# Designing an antibody interface for a PPOX class oxidoreductase

The target is a PPOX class F420-dependent oxidoreductase from Actinomycetes: MNLDADLRRILDGTPIAHLATVLSDGAPHSVPVWIGTEGEHVVILTGPGSQKARNIRRDPRVAISLTPPDNPFMPVIIRGTVVEWVDGDAGWAIVDRIATKYIGGPYSRTDLRVVALIEPDQQSVG

The starting antibody Fv, numbered sequentially along each chain, is: VH: EVQLVESGGGLVQPGRSLRLSCAASGFTLRKYDMHWVRQAPGKGLEWVSGILAGLTSTDYADSVKGRFTISRDNAKNSLYLQMNSLRAEDTALYYCAKESGYGGPGWLAIDYWGQGTLVTVSS VL: DIQMTQSPSSLSASVGDRVTITCRASQSISSDLNWFQHKPGKAPKLLIYGASNLQSGVPSRFSGSGSGTDFTLTISSLQPEDFATYYCQQDYQSFDHTFGQGTKLEIK

In silico complex, binder last:
């Protein structure tokens, strides 16, 4: 599914997104994440050992909700599937691009980061 | 037909190094999370280190962090544990362990173990 | 760091007995709890994964239950081959897979 132009513009800004994943017992798990785009994929970055990463590796279905910083009454909703993980130099290039829009510079190498590529199957703005 | 064969154990003096190997057959090792787990004499099982399927991501138990390095050679279908600055408390039977790998909804769990390789650290 | 407390540490039982071993996590681990059987000179063997799922090839007299922090392994009718040490293990995250201290099951 291709990203709508309005969704891409919002994701390329600096929203705080809330990522929902599924725990082993089927319960929801929700955490705030930075978000962006890579081609027609929605991307998030995460520690590879995190709970959200383990949840996704068990069940790749995800949901994302956010409101843009300039319009807290405009819900943005995405459902999709993680289809690829990107690590190493290629992964860090994406991580640094996302970090630059949020904090003005590259991400600290203190902790490992990997990128999840999400193929959307539903998207809604507004 | 899944097999894990550990090797490289032996008797070493404290402060020395040892490299453990785990040869995998019947599956493609890089497609699964892989772990080292050890059992000291008269003690229970202790997780030592892991490496994630298809990623370079690794982590270690606090007791070995900074001294041990897990690695994978995809061409040889083998897992390694480089153990530096060995201490008496590192004396154990070291197991190579494979997690199950499911791409959709399902469970991840260690489903195969090797027979282990014994490391003895003593003066 | 998630600690696993297993109880009892040892127990004696007779063939045909029903045996229950418990495992408690220091925080909720959802259903990410596995049970292993370990006999001297052998590799550990997965019995139960995800708290309650029987691994292929494991006899149906083994069962597991629980979610959150409290988990139970039950052997409904002990057989001679069941005398071993049993470990619970949490795998809630991809790393730091802590084990309980073990329960040694001995013949009475």
């Amino acid at each position: 599914m291709n990203l709508d132009a309005d969704l891409r513009r919002i994701l390329d800004g600096t929203p705080i997104a809330h990522l929902a994943t599924v725990l082993s017992d089927g319960a929801p798990h929700s955490v705030p994440v930075w978000i962006g785009t890579e081609g027609e994929h929605v991307v998030i970055l995460t520690g590879p050992g995190s709970q959200k990463a383990r949840n996704i590796r068990r069940d790749p279905r995800v949901a994302i909700s956010l409101t843009p910083p300039d319009n807290p009454f405009m819900p943005v909703i995405i459902r999709g599937t993680v289809v690829e993980w990107v690590d190493g130099d290629a992964g860090w290039a994406i991580v640094d691009r996302i970090a630059t829009k949020y904090i003005g510079g590259p991400y600290s190498r203190t902790d490992l980061r990997v990128v999840a590529l999400i193929e959307p199957d539903q998207q809604s703005v507004g | 037909e899944v097999q894990l064969v550990e090797s490289g154990g032996g008797l070493v003096q404290p402060g020395r190094s040892l490299r453990l190997s785990c040869a995998a057959s019947g599956f493609t090792l890089r497609k699964y999370d892989m772990h080292w787990v050890r059992q000291a004499p008269g003690k229970g099982l202790e997780w030592v280190s892991g490496i994630l399927a298809g990623l370079t991501s690794t982590d270690y138990a606090d007791s070995v962090k900074g001294r041990f390095t897990i690695s994978r050679d995809n061409a040889k279908n083998s897992l390694y544990l480089q153990m530096n600055s060995l201490r008496a408390e590192d004396t154990a039977l070291y197991y190579c362990a494979k997690e199950s790998g499911y791409g959709g909804p399902g469970w991840l769990a260690i489903d195969y173990w090797g027979q282990g390789t014994l490391v003895t650290v003593s003066s | 760091d998630i600690q696993m407390t297993q109880s009892p540490s040892s127990l004696s039982a007779s063939v045909g007995d029903r045996v229950t071993i418990t495992c408690r996590a220091s925080q909720s681990i959802s259903s990410d709890l596995n049970w292993f059987q370990h006999k001297p000179g052998k590799a550990p063997k997965l019995l139960i994964y995800g708290a309650s799922n029987l691994q292929s090839g494991v006899p149906s007299r083994f069962s597991g239950s629980g979610s959150g922090t409290d988990f139970t392994l039950t052997i409904s009718s002990l057989q001679p081959e069941d005398f071993a040490t049993y470990y619970c293990q949490q795998d809630y995250q991809s790393f730091d897979h802590t084990f309980g201290q073990g329960t040694k099951l001995e013949i009475k």

All structures and binding changes here are computational predictions, not measurements.

## CDR-H2 and CDR-L1

The first variant combines heavy-chain L55R, T56Y and G104S. L55 rests against target W85 and D87, T56 hydrogen-bonds to D87, and G104 has no steady contact. Predicted affinity decreases sharply. The model cannot place the antibody reliably, so the cause is uncertain, though larger side chains may disrupt the fit around D87.

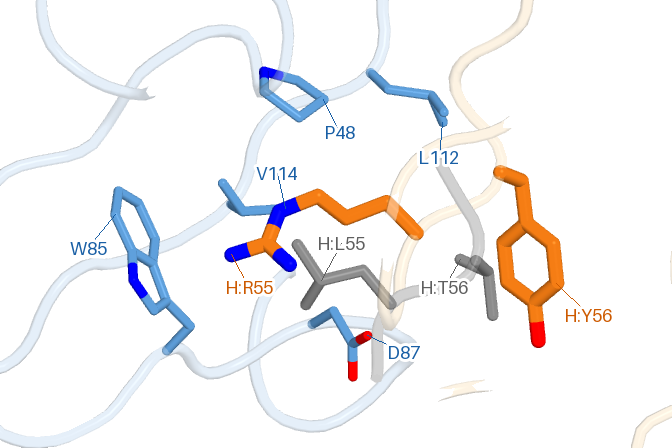
Heavy-chain L55R and T56Y near target W85 and D87, with old side chains gray, new ones orange and target residues blue. Each close-up shows one of several predicted models, with close polar atoms joined by dashes; the text goes by what most predictions agree on, which may be fewer bonds.

Next come heavy-chain T58V and light-chain D32K. T58 only grazes target L112, while D32 hydrogen-bonds to target S24 and forms a salt bridge with R58. By the model, this variant is far less likely to bind. No trustworthy pose emerges, but a lysine facing an arginine would plausibly turn attraction into repulsion.

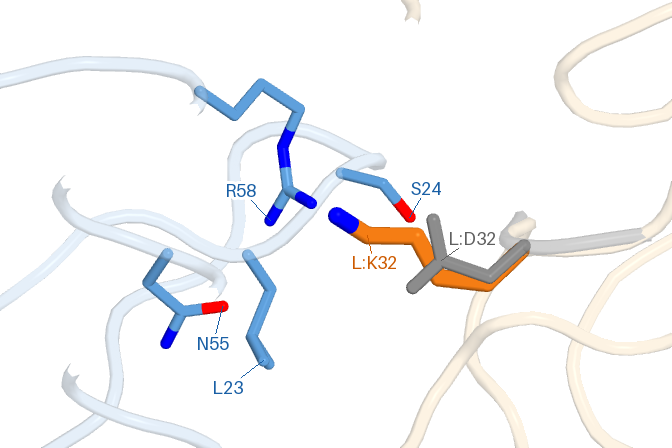
Light-chain D32K, overlaid on the parent's pose, near target S24 and R58.

Light-chain D32E keeps that negative charge, and comes with heavy-chain S57T and L108Y, whose original residues sit against target P48 and R54, respectively. Predicted affinity falls steeply, and the pose is unresolved. All three side chains grow, so crowding is one possibility.

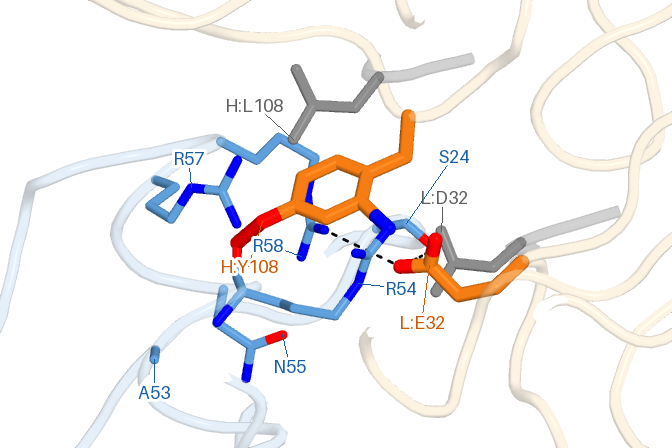
Heavy-chain L108Y and light-chain D32E near target S24, R54 and R58.

## The loops facing target D25, P48 and D87

Heavy-chain Y102K joins light-chain S30H and S94N. Y102 brushes target R57, S30 hydrogen-bonds to target S24 and D25, and S94 hydrogen-bonds to R57. Predicted affinity increases, and this becomes the parent sequence. H30 keeps a hydrogen bond to D25 while lying against it and target L23. N94 hydrogen-bonds to target R54 and the P48 backbone, and K102 remains peripheral. The longer polar light-chain residues may bridge gaps that serine cannot.

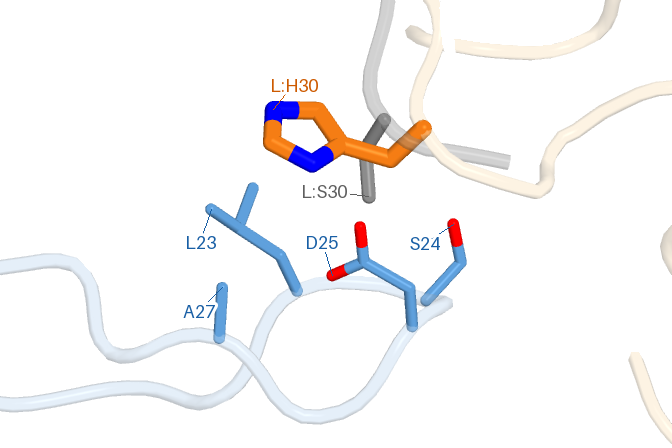
Light-chain S30H beside target L23, S24 and D25.

Heavy-chain L55V and T56E alter the leucine on target W85 and D87 and the threonine bonded to D87. The variant is less likely to bind, by the model. V55 touches target P48 and D87 but misses W85, and E56 loses the hydrogen bonds. An acid is probably a poor neighbor for D87.

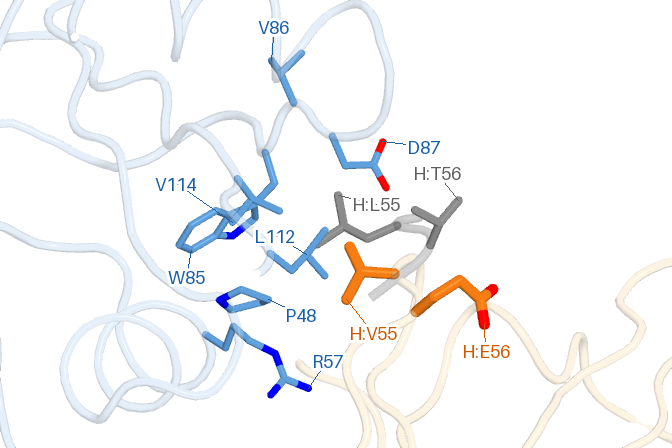
Heavy-chain L55V and T56E around target P48, W85 and D87.

Heavy-chain W107F and light-chain S31A shrink two residues: W107 leans on target S24 and R58, and S31 lies against S24 and D25, bonding to S24 through its backbone. Predicted affinity rises, and both edits enter the parent sequence. A31 keeps those contacts, suggesting the hydroxyl is dispensable, while F107 touches its partners more lightly. The contacts do not explain the gain.

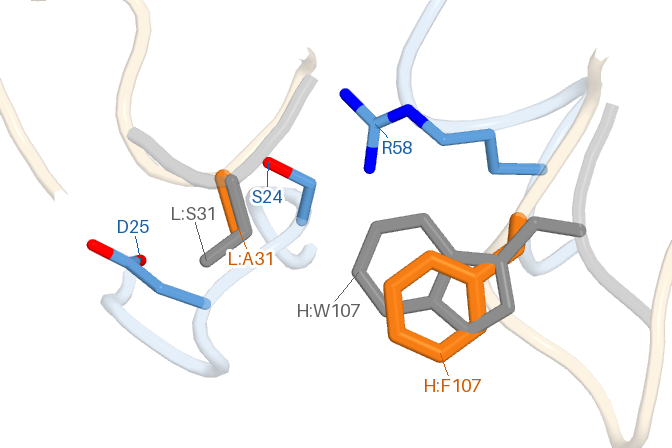
Heavy-chain W107F and light-chain S31A near target S24, D25 and R58.

Methionines follow, in heavy-chain S57M and F107M. S57 sits on target P48, and F107 skims target S24 and R58. The result is a large decrease in predicted affinity. M57 reaches further, to target D87, L112 and V114, M107 stays marginal, and heavy-chain L108 loses touch with target R57. The extra bulk may shift neighboring loops.

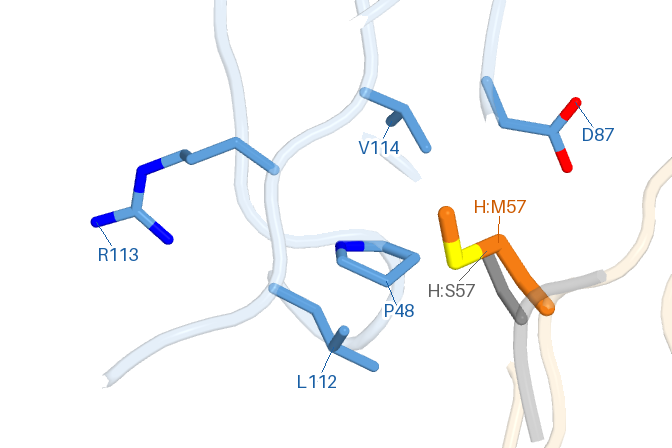
Heavy-chain S57M among target P48, D87, L112 and V114.

Heavy-chain L55F arrives with light-chain N94T and F95Y. L55 contacts target W85 and D87, N94 bonds to target P48 and R54, and F95 covers target G49. The model finds binding much less likely. F55 gains contacts, but T94 trades its hydrogen bonds for one to the G49 backbone, Y95 hardly reaches G49, and light-chain Y92 loses its backbone bond to target Q51. A loosened CDR-L3 could be responsible.

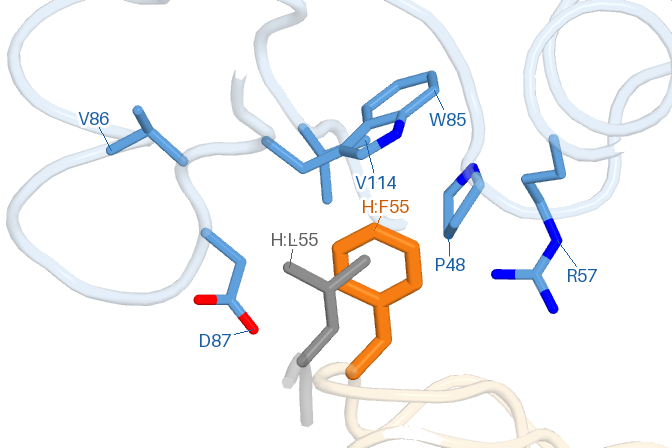
Heavy-chain L55F near target P48, W85, D87 and V114.

Heavy-chain K102Y with light-chain H30S and N94S restores three starting residues. K102 has no steady partner, H30 engages target L23 and D25, and N94 holds target P48 and R54. Predicted affinity drops a long way. Y102 hydrogen-bonds to target R57, but S30 gives up L23 and S94 keeps only faint contacts. This supports the earlier trio as a group, without separating its members.

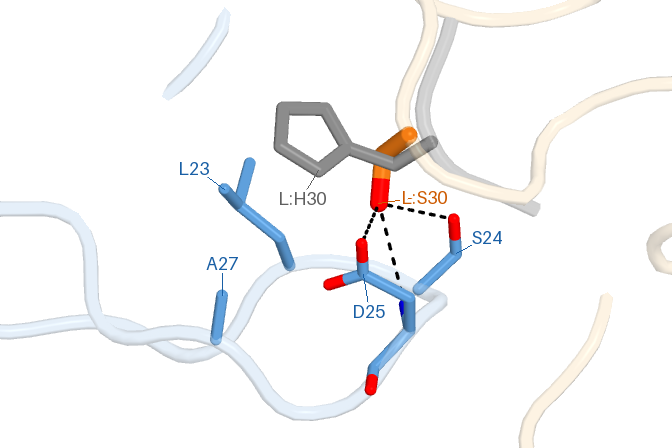
Light-chain H30S beside target L23, S24 and D25.

## CDR-H3 and the target's arginines

Heavy-chain A53E and L108D add acids, alongside light-chain A31M. A53 grazes target R57, L108 lies across target R54, R57 and R58, and A31 nestles against target S24 and D25. Binding becomes far less likely in the model. E53 forms a salt bridge with R57, but D108 has no steady contact and M31 loses S24. These arginines seem to need nonpolar packing along their stems as well as opposite charge.

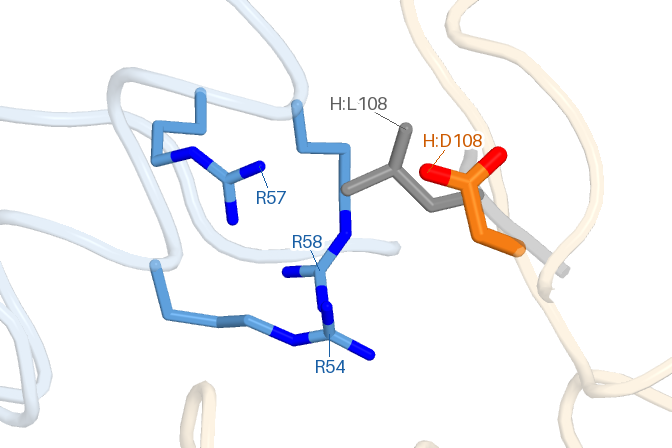
Heavy-chain L108D facing target R54, R57 and R58.

Heavy-chain E99F and L108F replace the salt bridge to target R54 and the leucine spanning the arginines. There is a large fall in predicted affinity. F99 scarcely meets R54, F108 keeps only target R57, and light-chain N94 loses its R54 hydrogen bond. Stripping R54 of partners is the likely cost.

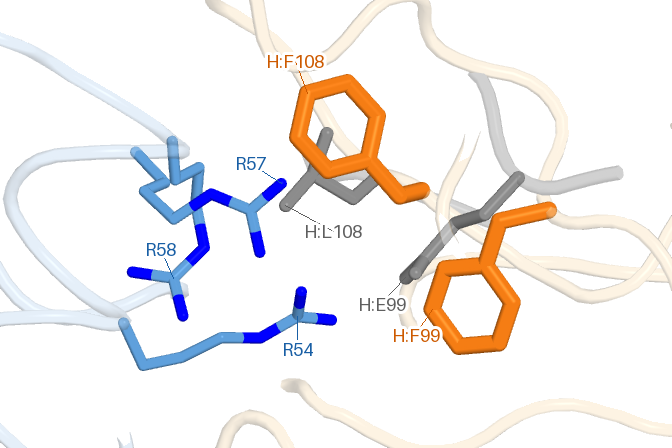
Heavy-chain E99F and L108F near target R54, R57 and R58.

Heavy-chain L52W and L108Q are tried with light-chain A31H. L52 contacts target P48, L108 the arginines, and A31 target S24 and D25. Predicted affinity decreases greatly. With no dependable pose, crowding at the two enlarged positions and lost leucine packing are only guesses.

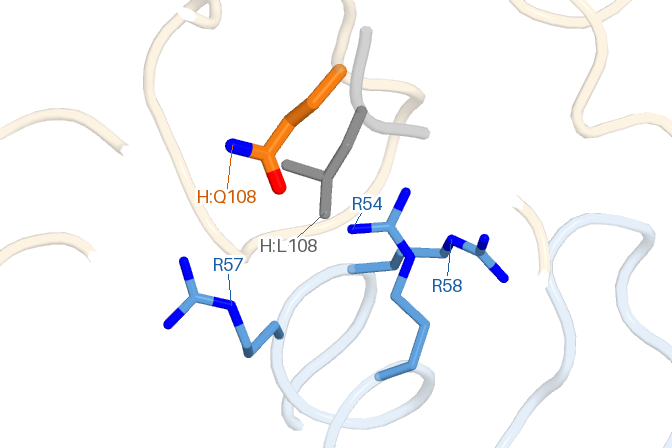
Heavy-chain L108Q near target R54, R57 and R58.

## The light-chain loops and the interface rim

Heavy-chain R30N and T58N change residues without steady contacts, while light-chain Y92L changes one that rests on target Q51 and bonds to it through the backbone. By the model, binding is more likely, making this the parent sequence. L92 preserves both interactions, so the ring appears unnecessary. N58 just reaches target L112 and N30 remains free, leaving the gain unexplained by contacts.

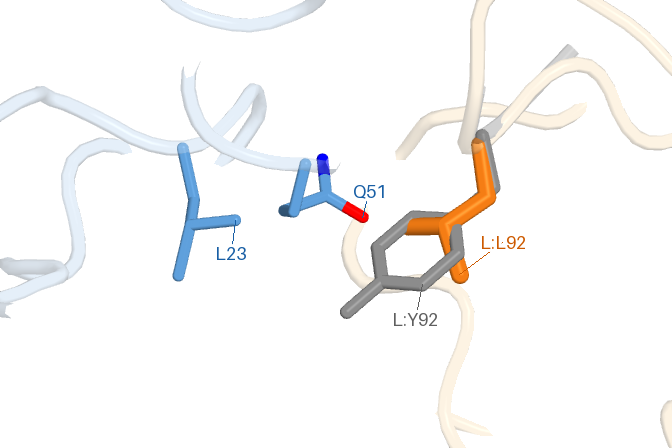
Light-chain Y92L near target L23 and Q51.

Heavy-chain N58T and light-chain L92Y reverse two of those edits, joined by light-chain H97L. N58 brushes target L112, L92 holds target Q51, and H97 grazes target R54. Predicted affinity decreases. The reverted positions keep their contacts, and L97 has no steady one. Either the reversions or the lost histidine could matter.

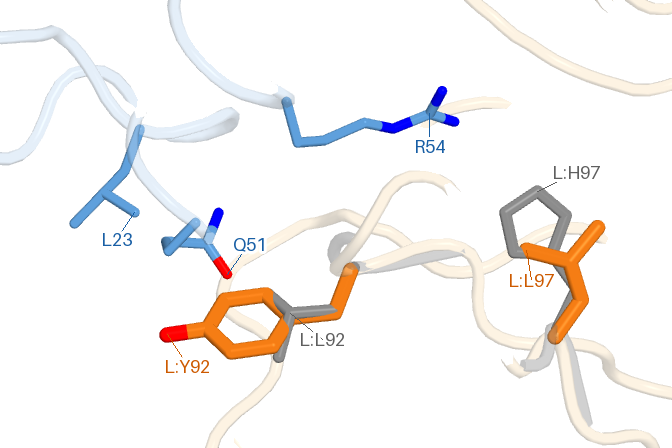
Light-chain L92Y and H97L near target Q51 and R54.

Light-chain D96G and H97Y alter a residue with no steady contact and its neighbor at the edge of target R54. Predicted affinity is essentially unchanged, so the parent sequence stays. Y97 adds a hydrogen bond to R54, which may be worth little or be offset by glycine's flexibility.

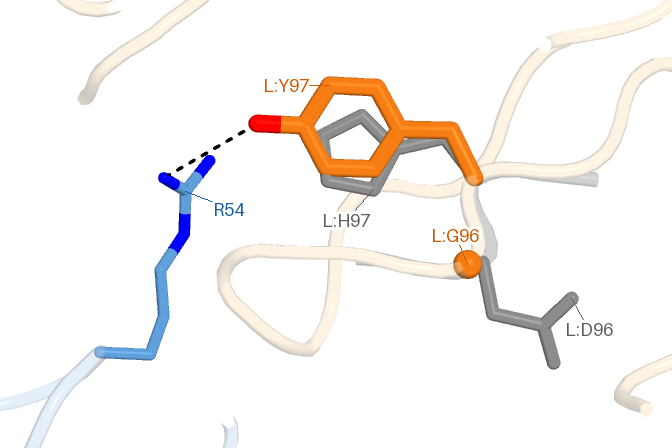
Light-chain D96G and H97Y near target R54.

Heavy-chain N58S is paired with light-chain D32Y. N58 skims target L112, and D32 binds target S24 and R58. The variant is much less likely to bind, by the model. S58 stays marginal. Y32 still hydrogen-bonds to S24 and packs against target L23 and R58, but its salt bridge is gone and light-chain A31 loses its packing. Light-chain D91 picks up R58, apparently without compensating.

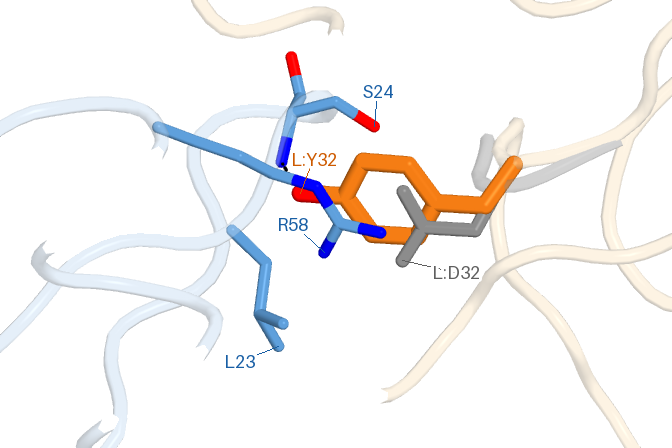
Light-chain D32Y among target L23, S24 and R58.

## The assembled interface

The best design carries heavy-chain R30N, T58N, Y102K and W107F with light-chain S30H, S31A, Y92L and S94N. Its predicted affinity is far above the start's, and its modelled interface is confident.

Its sequence is: VH: EVQLVESGGGLVQPGRSLRLSCAASGFTLNKYDMHWVRQAPGKGLEWVSGILAGLTSNDYADSVKGRFTISRDNAKNSLYLQMNSLRAEDTALYYCAKESGKGGPGFLAIDYWGQGTLVTVSS VL: DIQMTQSPSSLSASVGDRVTITCRASQSIHADLNWFQHKPGKAPKLLIYGASNLQSGVPSRFSGSGSGTDFTLTISSLQPEDFATYYCQQDLQNFDHTFGQGTKLEIK

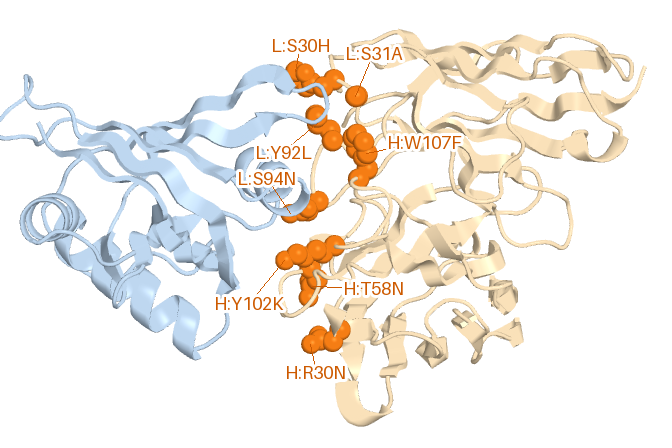
The final complex, with the target pale blue, the antibody pale orange and side chains that differ from the start as orange spheres.

The predictions favor acids paired with the target's arginines: heavy-chain D33 with R57, heavy-chain E99 and light-chain D91 with R54, and light-chain D32 with R58. Heavy-chain L108 supplies aliphatic packing across all three.

Around target L23 to D25, they favor light-chain histidine at 30, a small residue at 31 and the short aspartate at 32, with heavy-chain F107 alongside. Target P48, G49 and Q51 suit light-chain L92, the hydrogen-bonding amide of N94 and the nonpolar ring of F95. Near target P48, W85 and D87, the preference is for heavy-chain leucine at 55, hydrogen-bonding threonine at 56 and a small serine at 57.

Because edits come in groups, these preferences are inferences. The predictions argue against removing the arginines' acidic partners, replacing heavy-chain L108, or adding bulk at light-chain 31 and 32 or heavy-chain 57, even when it creates new contacts.